Biochemist: The target is a peptidyl-prolyl cis-trans isomerase from Belliella, possibly just one domain of it: MKRLSVVILSFFLLATGCISDQENADVILQREIQAFEKYIADNNVTGVKEERDPGLGFIFIWKETSESGVKPVPGQRVTVDYVGKFLENVVFDTSKEAVAKANNIFNANRIYEPLTYTFNAGSVIPGFDFAVSKMDIGDKILAFIPSLYAYGRAGSPPVIGGNTPLIFELELLPTILEEEDESDD

The starting design is a 94-residue minibinder: SEENDTEEQKAARKEIKEVIKQLEKLVKKKADNKLLVKLFKAMKKAAEGADFGAVVKVVFEASQKKKELGEGDPLVQAILKGFIKLLFLVAILQ

Structure prediction before any mutation:
């Protein structure tokens, strides 16, 4: 077996100074993972179930497990209540009117309702879809999302800076399909 | 465009080609693993096209299907680490 080929691949990637941005992205990811763990410890975050993906850097902590067995399917419409916040616990976006008001981000021109979108179709940041992919309908999770799968180096000005990891509180809800030609009662 | 690449981006494009070449050799040793072969082909296309979104989709699918891929196999593990490396390299091109 050519173990040298695998070693050479790793060796070349580590030995070349020309790939400093690759190392920076890996360094940034490792720093964000450490920040997630510090947040969890400092805020005494607990759940009924936890999952870590050390290769990608996600942390998922279930607040509730429905055990419904019903998972999202790519291309399906999904409905999610969410609260998005920074590691400093500053809320930057939410589907919930009460949360928006409590955090001084309320917009009177916005309809606050659960977000319904086409799953895994690029409608949301990739990390949000990945978090939803782990959920059964009825689950509630806290998702720790590395910046690489959120808004990356560019951020989303003016609210979200570059290289900013995100926390989402997510509740996956049943999608209610409206019937066509329903009478107006 | 490539014409406007930084020196770091030029190096990343070169390294993407080298990583794909090495991964192709490893994947040939696992040709019976049809899912792994399919994901590698998708990864090669995405990375050669500098399509970060497509690279992320492959990495997410690999993570979701890691048991089917044979995550305990050291050769599969090495290939999946190569996918993560391509993710970082393509990120430089953004």
């Amino acid at each position: 077996m050519k173990r040298l080929s695998v070693v050479i691949l790793s060796f070349f990637l580590l030995a070349t100074g020309c790939i400093s941005d690759q190392e920076n992205a890996d360094v940034i990811l490792q720093r964000e993972i450490q920040a997630f763990e510090k947040y969890i410890a400092d805020n005494n975050v607990t759940g009924v179930k936890e999952e870590r993906d050390p290769g990608l850097g996600f942390i998922f902590i279930w607040k509730e497990t429905s055990e419904s067995g019903v998972k999202p399917v790519p291309g399906q419409r999904v409905t999610v209540d969410y609260v998005g916040k920074f590691l400093e616990n500053v809320v930057f976006d939410t589907s919930k009117e009460a949360v928006a008001k409590a955090n001084n981000i309320f917009n009177a021109n916005r309809i606050y309702e659960p977000l319904t979108y086409t799953f895994n179709a690029g409608s949301v940041i990739p990390g949000f879809d990945f978090a939803v992919s782990k959920m059964d309908i009825g689950d509630k999770i806290l998702a720790f999302i590395p910046s690489l799968y959120a808004y990356g180096r560019a951020g989303s000005p003016p609210v979200i800076g570059g290289n900013t990891p995100l926390i989402f509180e997510l509740e996956l809800l049943p999608t209610i399909l409206e019937e066509e030609d329903e009478s107006d009662d | 465009s490539e014409e406007n690449d930084t020196e770091e981006q030029k190096a990343a494009r070169k390294e993407i080609k080298e990583v794909i070449k090495q991964l192709e050799k490893l994947v040939k040793k696992k040709a019976d693993n049809k899912l792994l072969v399919k994901l590698f082909k998708a990864m090669k296309k995405a990375a050669e096209g500098a399509d970060f979104g497509a690279v992320v989709k492959v990495v997410f699918e690999a993570s979701q299907k890691k048991k089917e891929l044979g995550e305990g196999d050291p050769l599969v593990q090495a290939i999946l680490k190569g996918f993560i490396k391509l993710l970082f390299l393509v990120a430089i091109l953004q």

What is the site like?

Structural biologist: The target offers a hydrophobic patch made of Leu56, Phe58, Pro126, Phe130, Leu148 and Tyr149. Its charged residues include Asp53, Lys134 and Arg153, along with Asp21 and Asp26 in a helical stretch. The binder faces it mainly with helices 3 and 4. Every structure and effect here is computed, by comparing predicted interfaces, and none is measured.

Biochemist: Each variant is compared with the template, the best design so far. Should Phe88Lys be considered a downgrade from the starting design?

Structural biologist: Yes, a predicted downgrade. Phe88, on binder helix 4, lies against the target's Ala25, Asp26, Leu29 and Leu148. Lysine forms a salt bridge with Asp26 but loses both leucines, and the pose shifts. In this setting, the charge pair apparently cannot repay the lost hydrophobic contact.

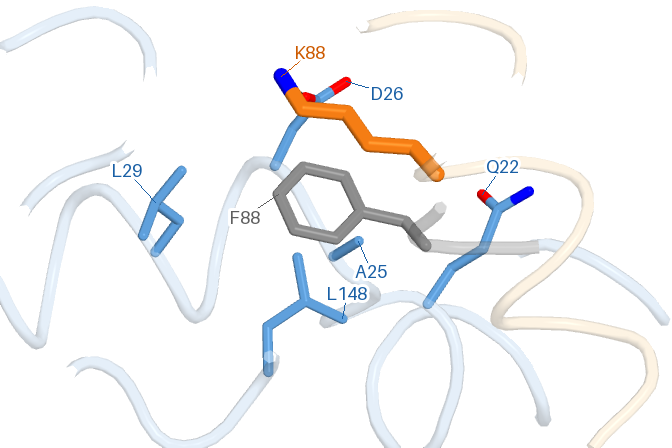
Phe88Lys near the target's Ala25, Asp26, Leu29 and Leu148, with the old side chain gray, the new one orange and target residues blue. Here and below, any dashes link polar atoms that lie close in one sampled model; the text follows the consensus of the predictions, so the two can differ.

Biochemist: Does binding get worse or better with Leu87Val?

Structural biologist: Better, by the prediction. Leu87 on helix 4 touches the target's Leu148 and Tyr149, while the shorter valine keeps only Leu148. However, the binder resettles: its Glu8 gains a salt bridge with the target's Arg153, and its Ile84 meets the target's Gly55 and Leu56. Less bulk probably allows a better overall seating. This becomes the template.

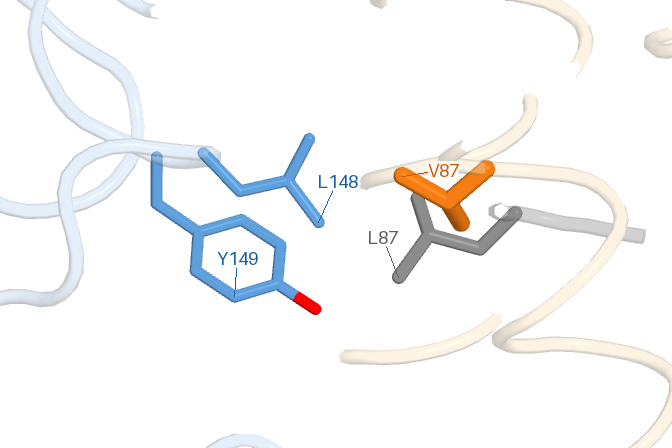
Leu87Val beside the target's Leu148 and Tyr149.

Biochemist: Would you label Phe60Tyr with Phe88Met a gain, a loss or neutral?

Structural biologist: A large predicted loss. Phe60 on helix 3 nestles among the target's Leu56, Phe58, Pro126, Phe130 and Tyr149, and the binder's Phe88 covers the target's Ala25, Leu29 and Leu148. The variant has no reliable placement. A hydroxyl may fit that greasy pocket poorly, but losing the ring at 88 could also matter.

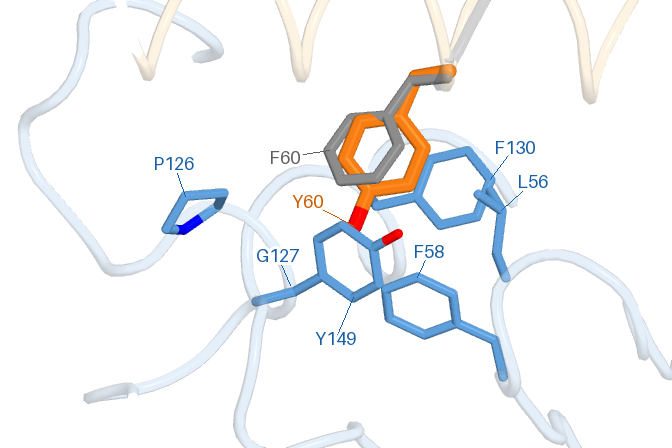
Phe60Tyr overlaid on the template's pose, among the target's Leu56, Phe58, Pro126, Phe130 and Tyr149.

Biochemist: Is binding enhanced by Phe52Met with Phe60His?

Structural biologist: No, it is predicted to be greatly diminished. Phe52 on helix 3 rests on the target's Leu148, and Phe60 occupies the hydrophobic pocket. With both replaced, the complex cannot be modelled with confidence. Histidine is smaller and more polar than phenylalanine, which plausibly hurts, although its effect cannot be separated from the methionine's.

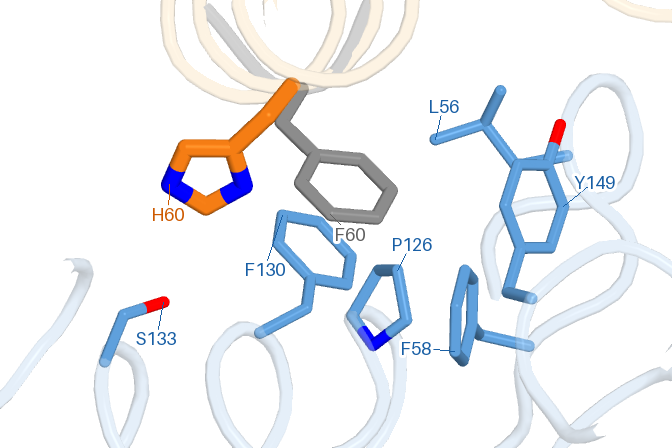
Phe60His overlaid on the template's pose, near the target's Leu56, Phe58, Phe130 and Tyr149.

Biochemist: Does Val56Ser give the target a stronger partner than the template?

Structural biologist: No, a far weaker one in the prediction. The binder's Val56, on helix 3, leans on the target's Tyr149, and serine alone is enough to leave no trustworthy pose. I infer that this spot needs a nonpolar side chain against the aromatic ring.

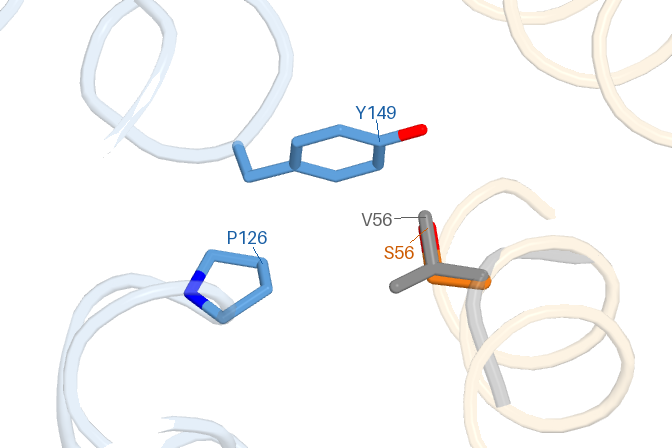
Val56Ser overlaid on the template's pose, beside the target's Pro126 and Tyr149.

Biochemist: Could Glu8Lys, Ser63Thr and Ile84Leu together tighten the binder's hold?

Structural biologist: No, the modelled hold is much looser. On helix 1, Lys8 pairs with the target's Asp21 but sits near its former partner Arg153, now a like charge. On helix 3, Thr63 touches the target's Leu56 and loses serine's hydrogen bond to Asp53. On helix 4, Leu84 only grazes the target. The shifted pose adds contacts with the target's Asn120 and Gln22, seemingly too little compensation, and no single mutation can be blamed.

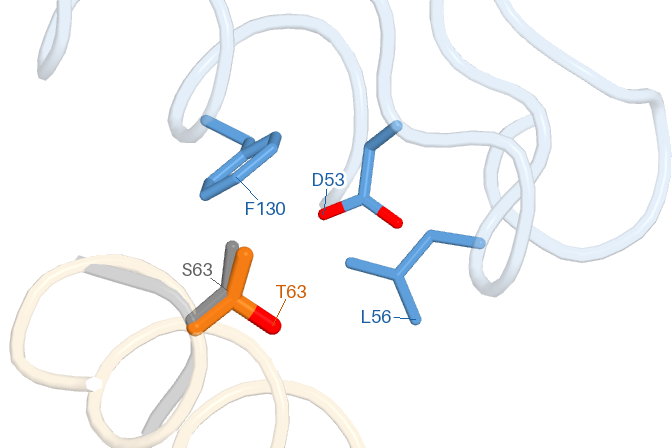
Ser63Thr near the target's Asp53, Leu56 and Phe130, with the old binder overlaid on the new pose.

Biochemist: Is Ser63Glu with Ile84Ala a downgrade?

Structural biologist: Yes, a large predicted downgrade. Glu63 reaches the target's Leu56 and Phe130, but trades the hydrogen bond to Asp53 for a negative charge near the target's Glu51 and Asp53. Ala84 gives up isoleucine's contact with the target's Gly55 and Leu56. Repulsion and lost packing may both contribute.

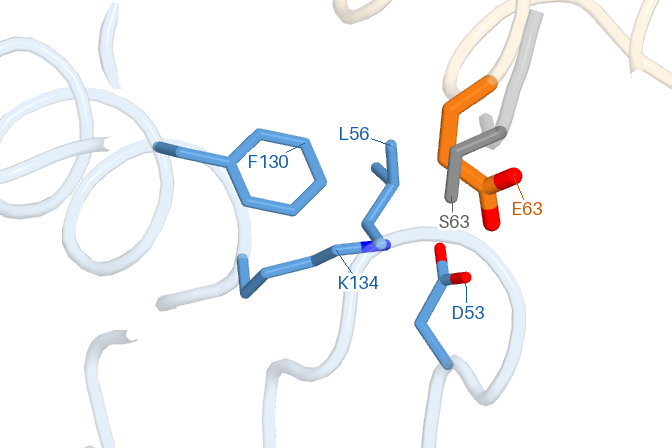
Ser63Glu near the target's Asp53, Leu56, Phe130 and Lys134.

Biochemist: Does Glu8Phe make binding worse or better?

Structural biologist: Much worse, according to the model. The ring lies against the target's Arg153 but cannot replace glutamate's salt bridge. The pose shifts, and the binder's Phe88 leaves the target's Leu29. As this is a lone mutation, it suggests that the charge pair helps anchor the binder.

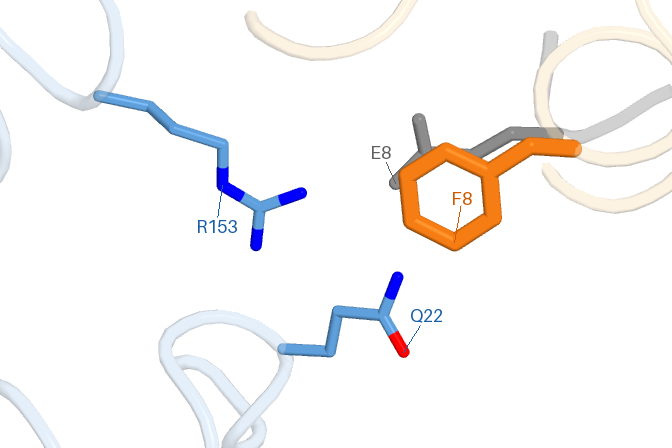
Glu8Phe near the target's Gln22 and Arg153.

Biochemist: Gain, loss or neutral for Glu8Asp, Gln64Glu and Ala91Gly?

Structural biologist: A predicted loss. Asp8 keeps the salt bridge to the target's Arg153. Gln64 on helix 3 contacts the target's Phe130 and hydrogen bonds to Ser133, whereas glutamate merely brushes them. Gly91 on helix 4 loses alanine's faint touch on the target's Leu148. The binder shifts toward the target's Pro126 and sheds contacts with Tyr149, Gly55 and Leu29. Preserving the salt bridge is not enough in this combination.

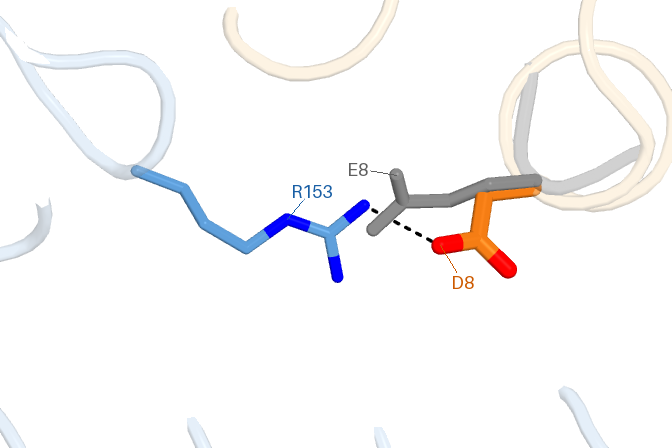
Glu8Asp beside the target's Arg153, with the old binder overlaid on the new pose.

Biochemist: Do Ala11Glu, Ser63His and Ile84Glu enhance binding?

Structural biologist: Yes, predicted binding is enhanced. His63 keeps a hydrogen bond to the target's Asp53 and also packs against Asp53, Gly55 and Leu56. Glu84 retains only the target's Gly55, and position 11 on helix 1 has no lasting contact before or after. In the adjusted pose, the binder's Val56 gains the target's Pro126, and its Val87 gains Tyr149. Histidine is an attractive explanation, but it is not tested alone. All three mutations enter the template.

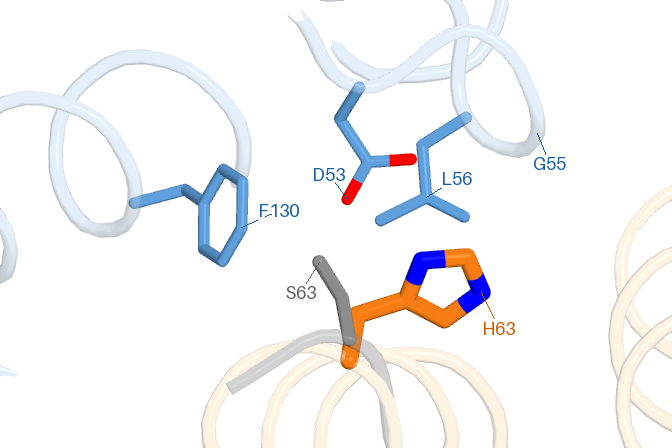
Ser63His beside the target's Asp53, Gly55, Leu56 and Phe130.

Biochemist: Would Val59Trp, His63Tyr and Phe88Leu make a stronger partner?

Structural biologist: No, a much weaker one is expected. In the template, Val59 on helix 3 and His63 both touch the target's Leu56, while Phe88 now touches only its Ala25. The variant finds no convincing pose. Two larger rings might crowd the target's loop, but that is a guess.

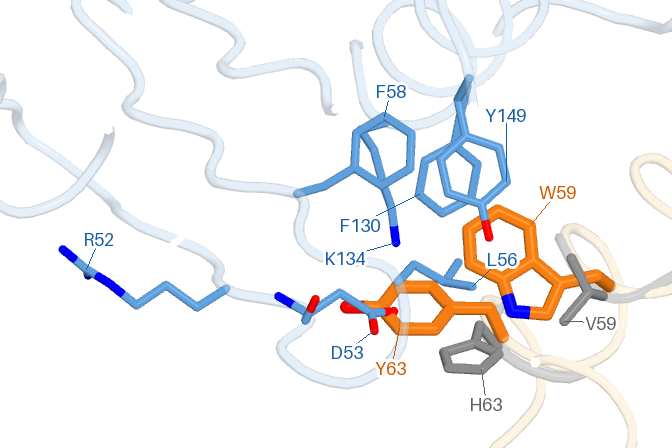
His63Tyr and Val59Trp overlaid on the template's pose, near the target's Asp53, Leu56, Phe58 and Phe130.

Biochemist: Could Gln64Thr with Phe88Lys give a tighter hold?

Structural biologist: Yes, the computed hold is tighter. Thr64 loses the hydrogen bond to the target's Ser133 and only skims Phe130 and Lys134. Lys88 keeps the target's Ala25 and adds a salt bridge with Asp26. The same lysine hurt earlier, when it cost contact with two target leucines. Here Phe88 has already left them, so there is probably less to lose, though threonine may share the credit. Both mutations are carried forward.

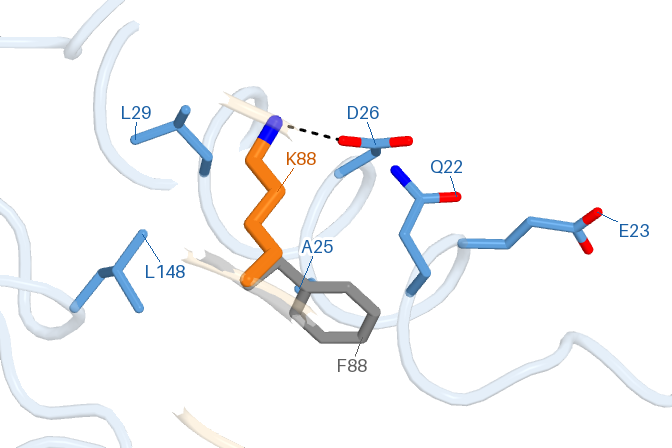
Phe88Lys near the target's Gln22, Ala25, Asp26 and Leu29.

Biochemist: Should His63Phe with Lys66Glu count as a downgrade?

Structural biologist: Yes, a severe one in the prediction. In the template, His63 hydrogen bonds to the target's Asp53, and Lys66, also on helix 3, forms a salt bridge with it. Phe63 retains only the target's Leu56, Glu66 makes no steady contact, and the pose moves. Leaving Asp53 without either partner is the likely cost.

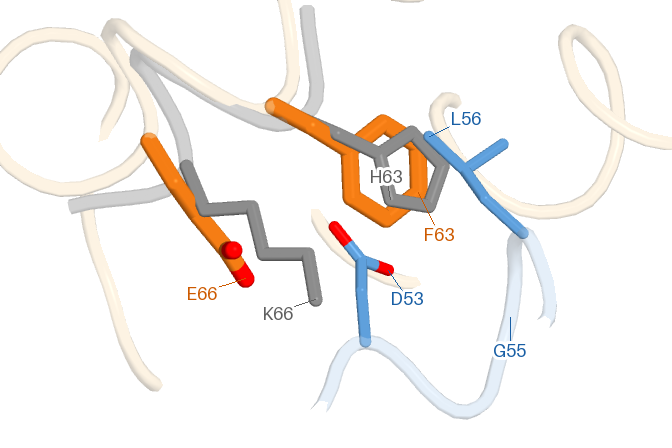
His63Phe and Lys66Glu near the target's Asp53, Gly55 and Leu56.

Biochemist: Is binding worse or better with Val56Ile, His63Glu and Glu84Ala?

Structural biologist: Far worse, as modelled. Ile56 keeps valine's contacts with the target's Pro126 and Tyr149, while Ala84 hardly reaches its Gly55 and Leu56. Glu63 packs against the target but replaces the hydrogen bond to Asp53 with a like charge. That is my main suspect, although the other mutations may add to it.

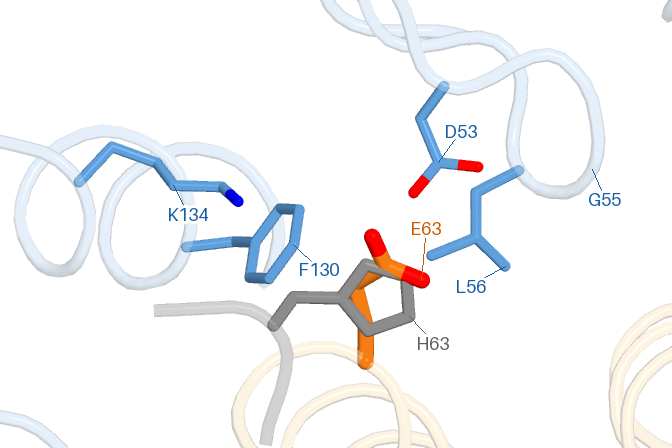
His63Glu near the target's Asp53, Gly55, Leu56 and Phe130.

Biochemist: How would you label His63Asp alone: gain, loss or neutral?

Structural biologist: A predicted loss. Aspartate forms a salt bridge with the target's Lys134 and touches Leu56 and Phe130, and the binder's Glu84 also gains the target's Leu56. Yet the hydrogen bond to Asp53 goes, and the new charge lies near the target's Glu51 and Asp53. This isolates position 63, and suggests that the acidic neighbours outweigh the new salt bridge.

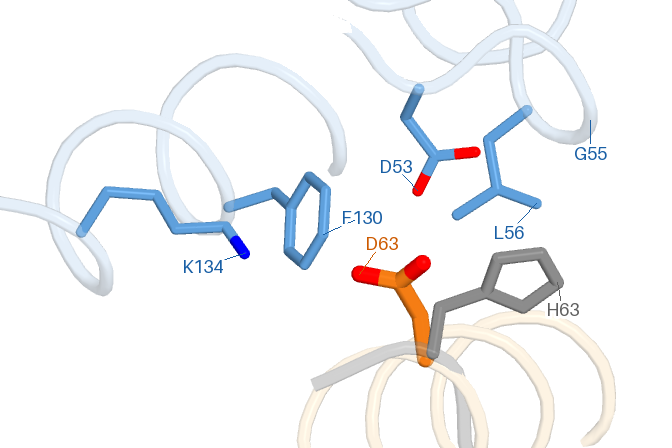
His63Asp near the target's Asp53, Leu56, Phe130 and Lys134.

Biochemist: Is binding enhanced by Leu39Met, His63Glu and Ile92Val?

Structural biologist: No, it is diminished in the prediction. Position 39 on helix 2 has no steady target contact either way. On helix 4, Val92 loses isoleucine's contact with the target's Asp21 and just brushes Arg153. Glu63 again faces the target's Asp53 without a hydrogen bond, fitting the pattern for acids here. The contacts do not clearly explain why this setback is smaller than the previous one with His63Glu.

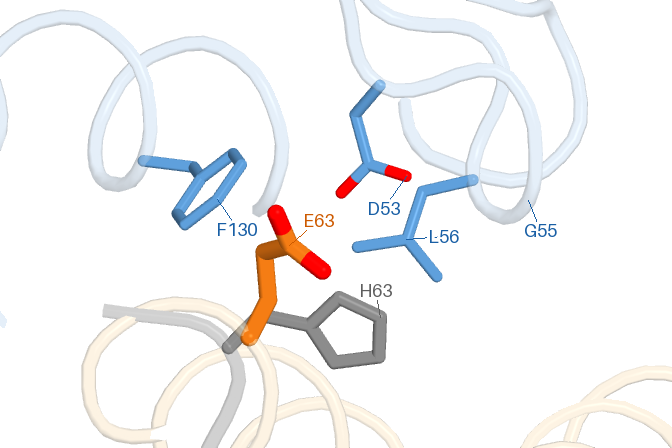
His63Glu beside the target's Asp53, Gly55, Leu56 and Phe130.

Biochemist: Does Val59Ile with Phe60Gln give the target a stronger partner?

Structural biologist: No, a far weaker predicted partner. Gln60 hydrogen bonds to the target's Ser133, but keeps only Phe130 from the hydrophobic pocket. Ile59 scarcely touches the target's Leu56, and as the pose shifts the binder's Val87 leaves the target's Leu148. One polar bond seems a poor exchange for so much packing, though the two mutations remain entangled.

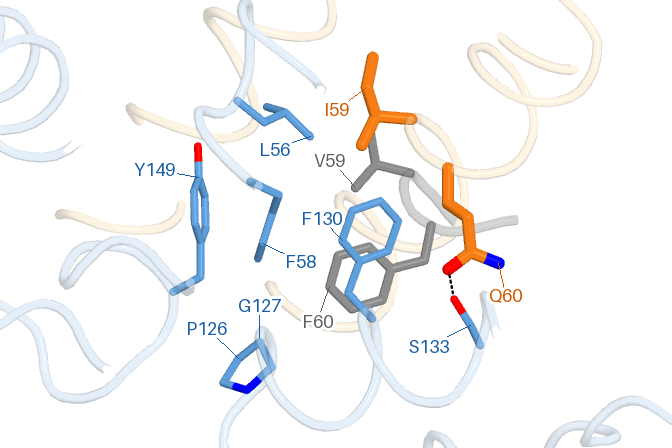
Phe60Gln and Val59Ile near the target's Leu56, Phe58, Phe130, Ser133 and Tyr149.

Biochemist: Which design comes out best overall?

Structural biologist: The one carrying Ala11Glu, Ser63His, Gln64Thr, Ile84Glu, Leu87Val and Phe88Lys. It is predicted to be far better than the start, with a confidently modelled interface, although real binding is unknown. Its sequence is: SEENDTEEQKEARKEIKEVIKQLEKLVKKKADNKLLVKLFKAMKKAAEGADFGAVVKVVFEAHTKKKELGEGDPLVQAILKGFEKLVKLVAILQ

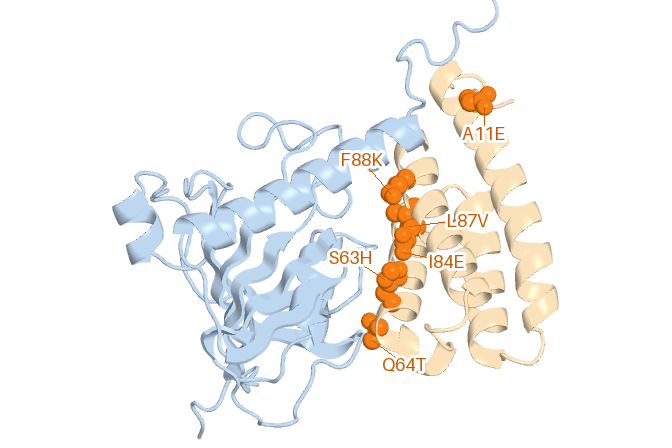
The whole final complex, with the target pale blue, the binder pale orange and side chains that differ from the start as orange spheres.

Biochemist: So what does this target want from a binder?

Structural biologist: The predictions favor a nonpolar core, with the binder's Phe60 in the pocket, supported by Phe52, Val56 and Val59, and a compact Val87 against the target's Leu148 and Tyr149. Around it, they favor complementary polar groups: Glu8 for the target's Arg153, and His63 and Lys66 for its Asp53. Lys88 suits the target's Asp26 in a pose where it sacrifices little hydrophobic contact.

They argue against serine at binder position 56, an acid at 63 and losing the negative charge at 8. More polar replacements for Phe60 also fare badly, though always alongside another mutation. A new salt bridge appears worthwhile only when it spares the existing packing and avoids like charges nearby.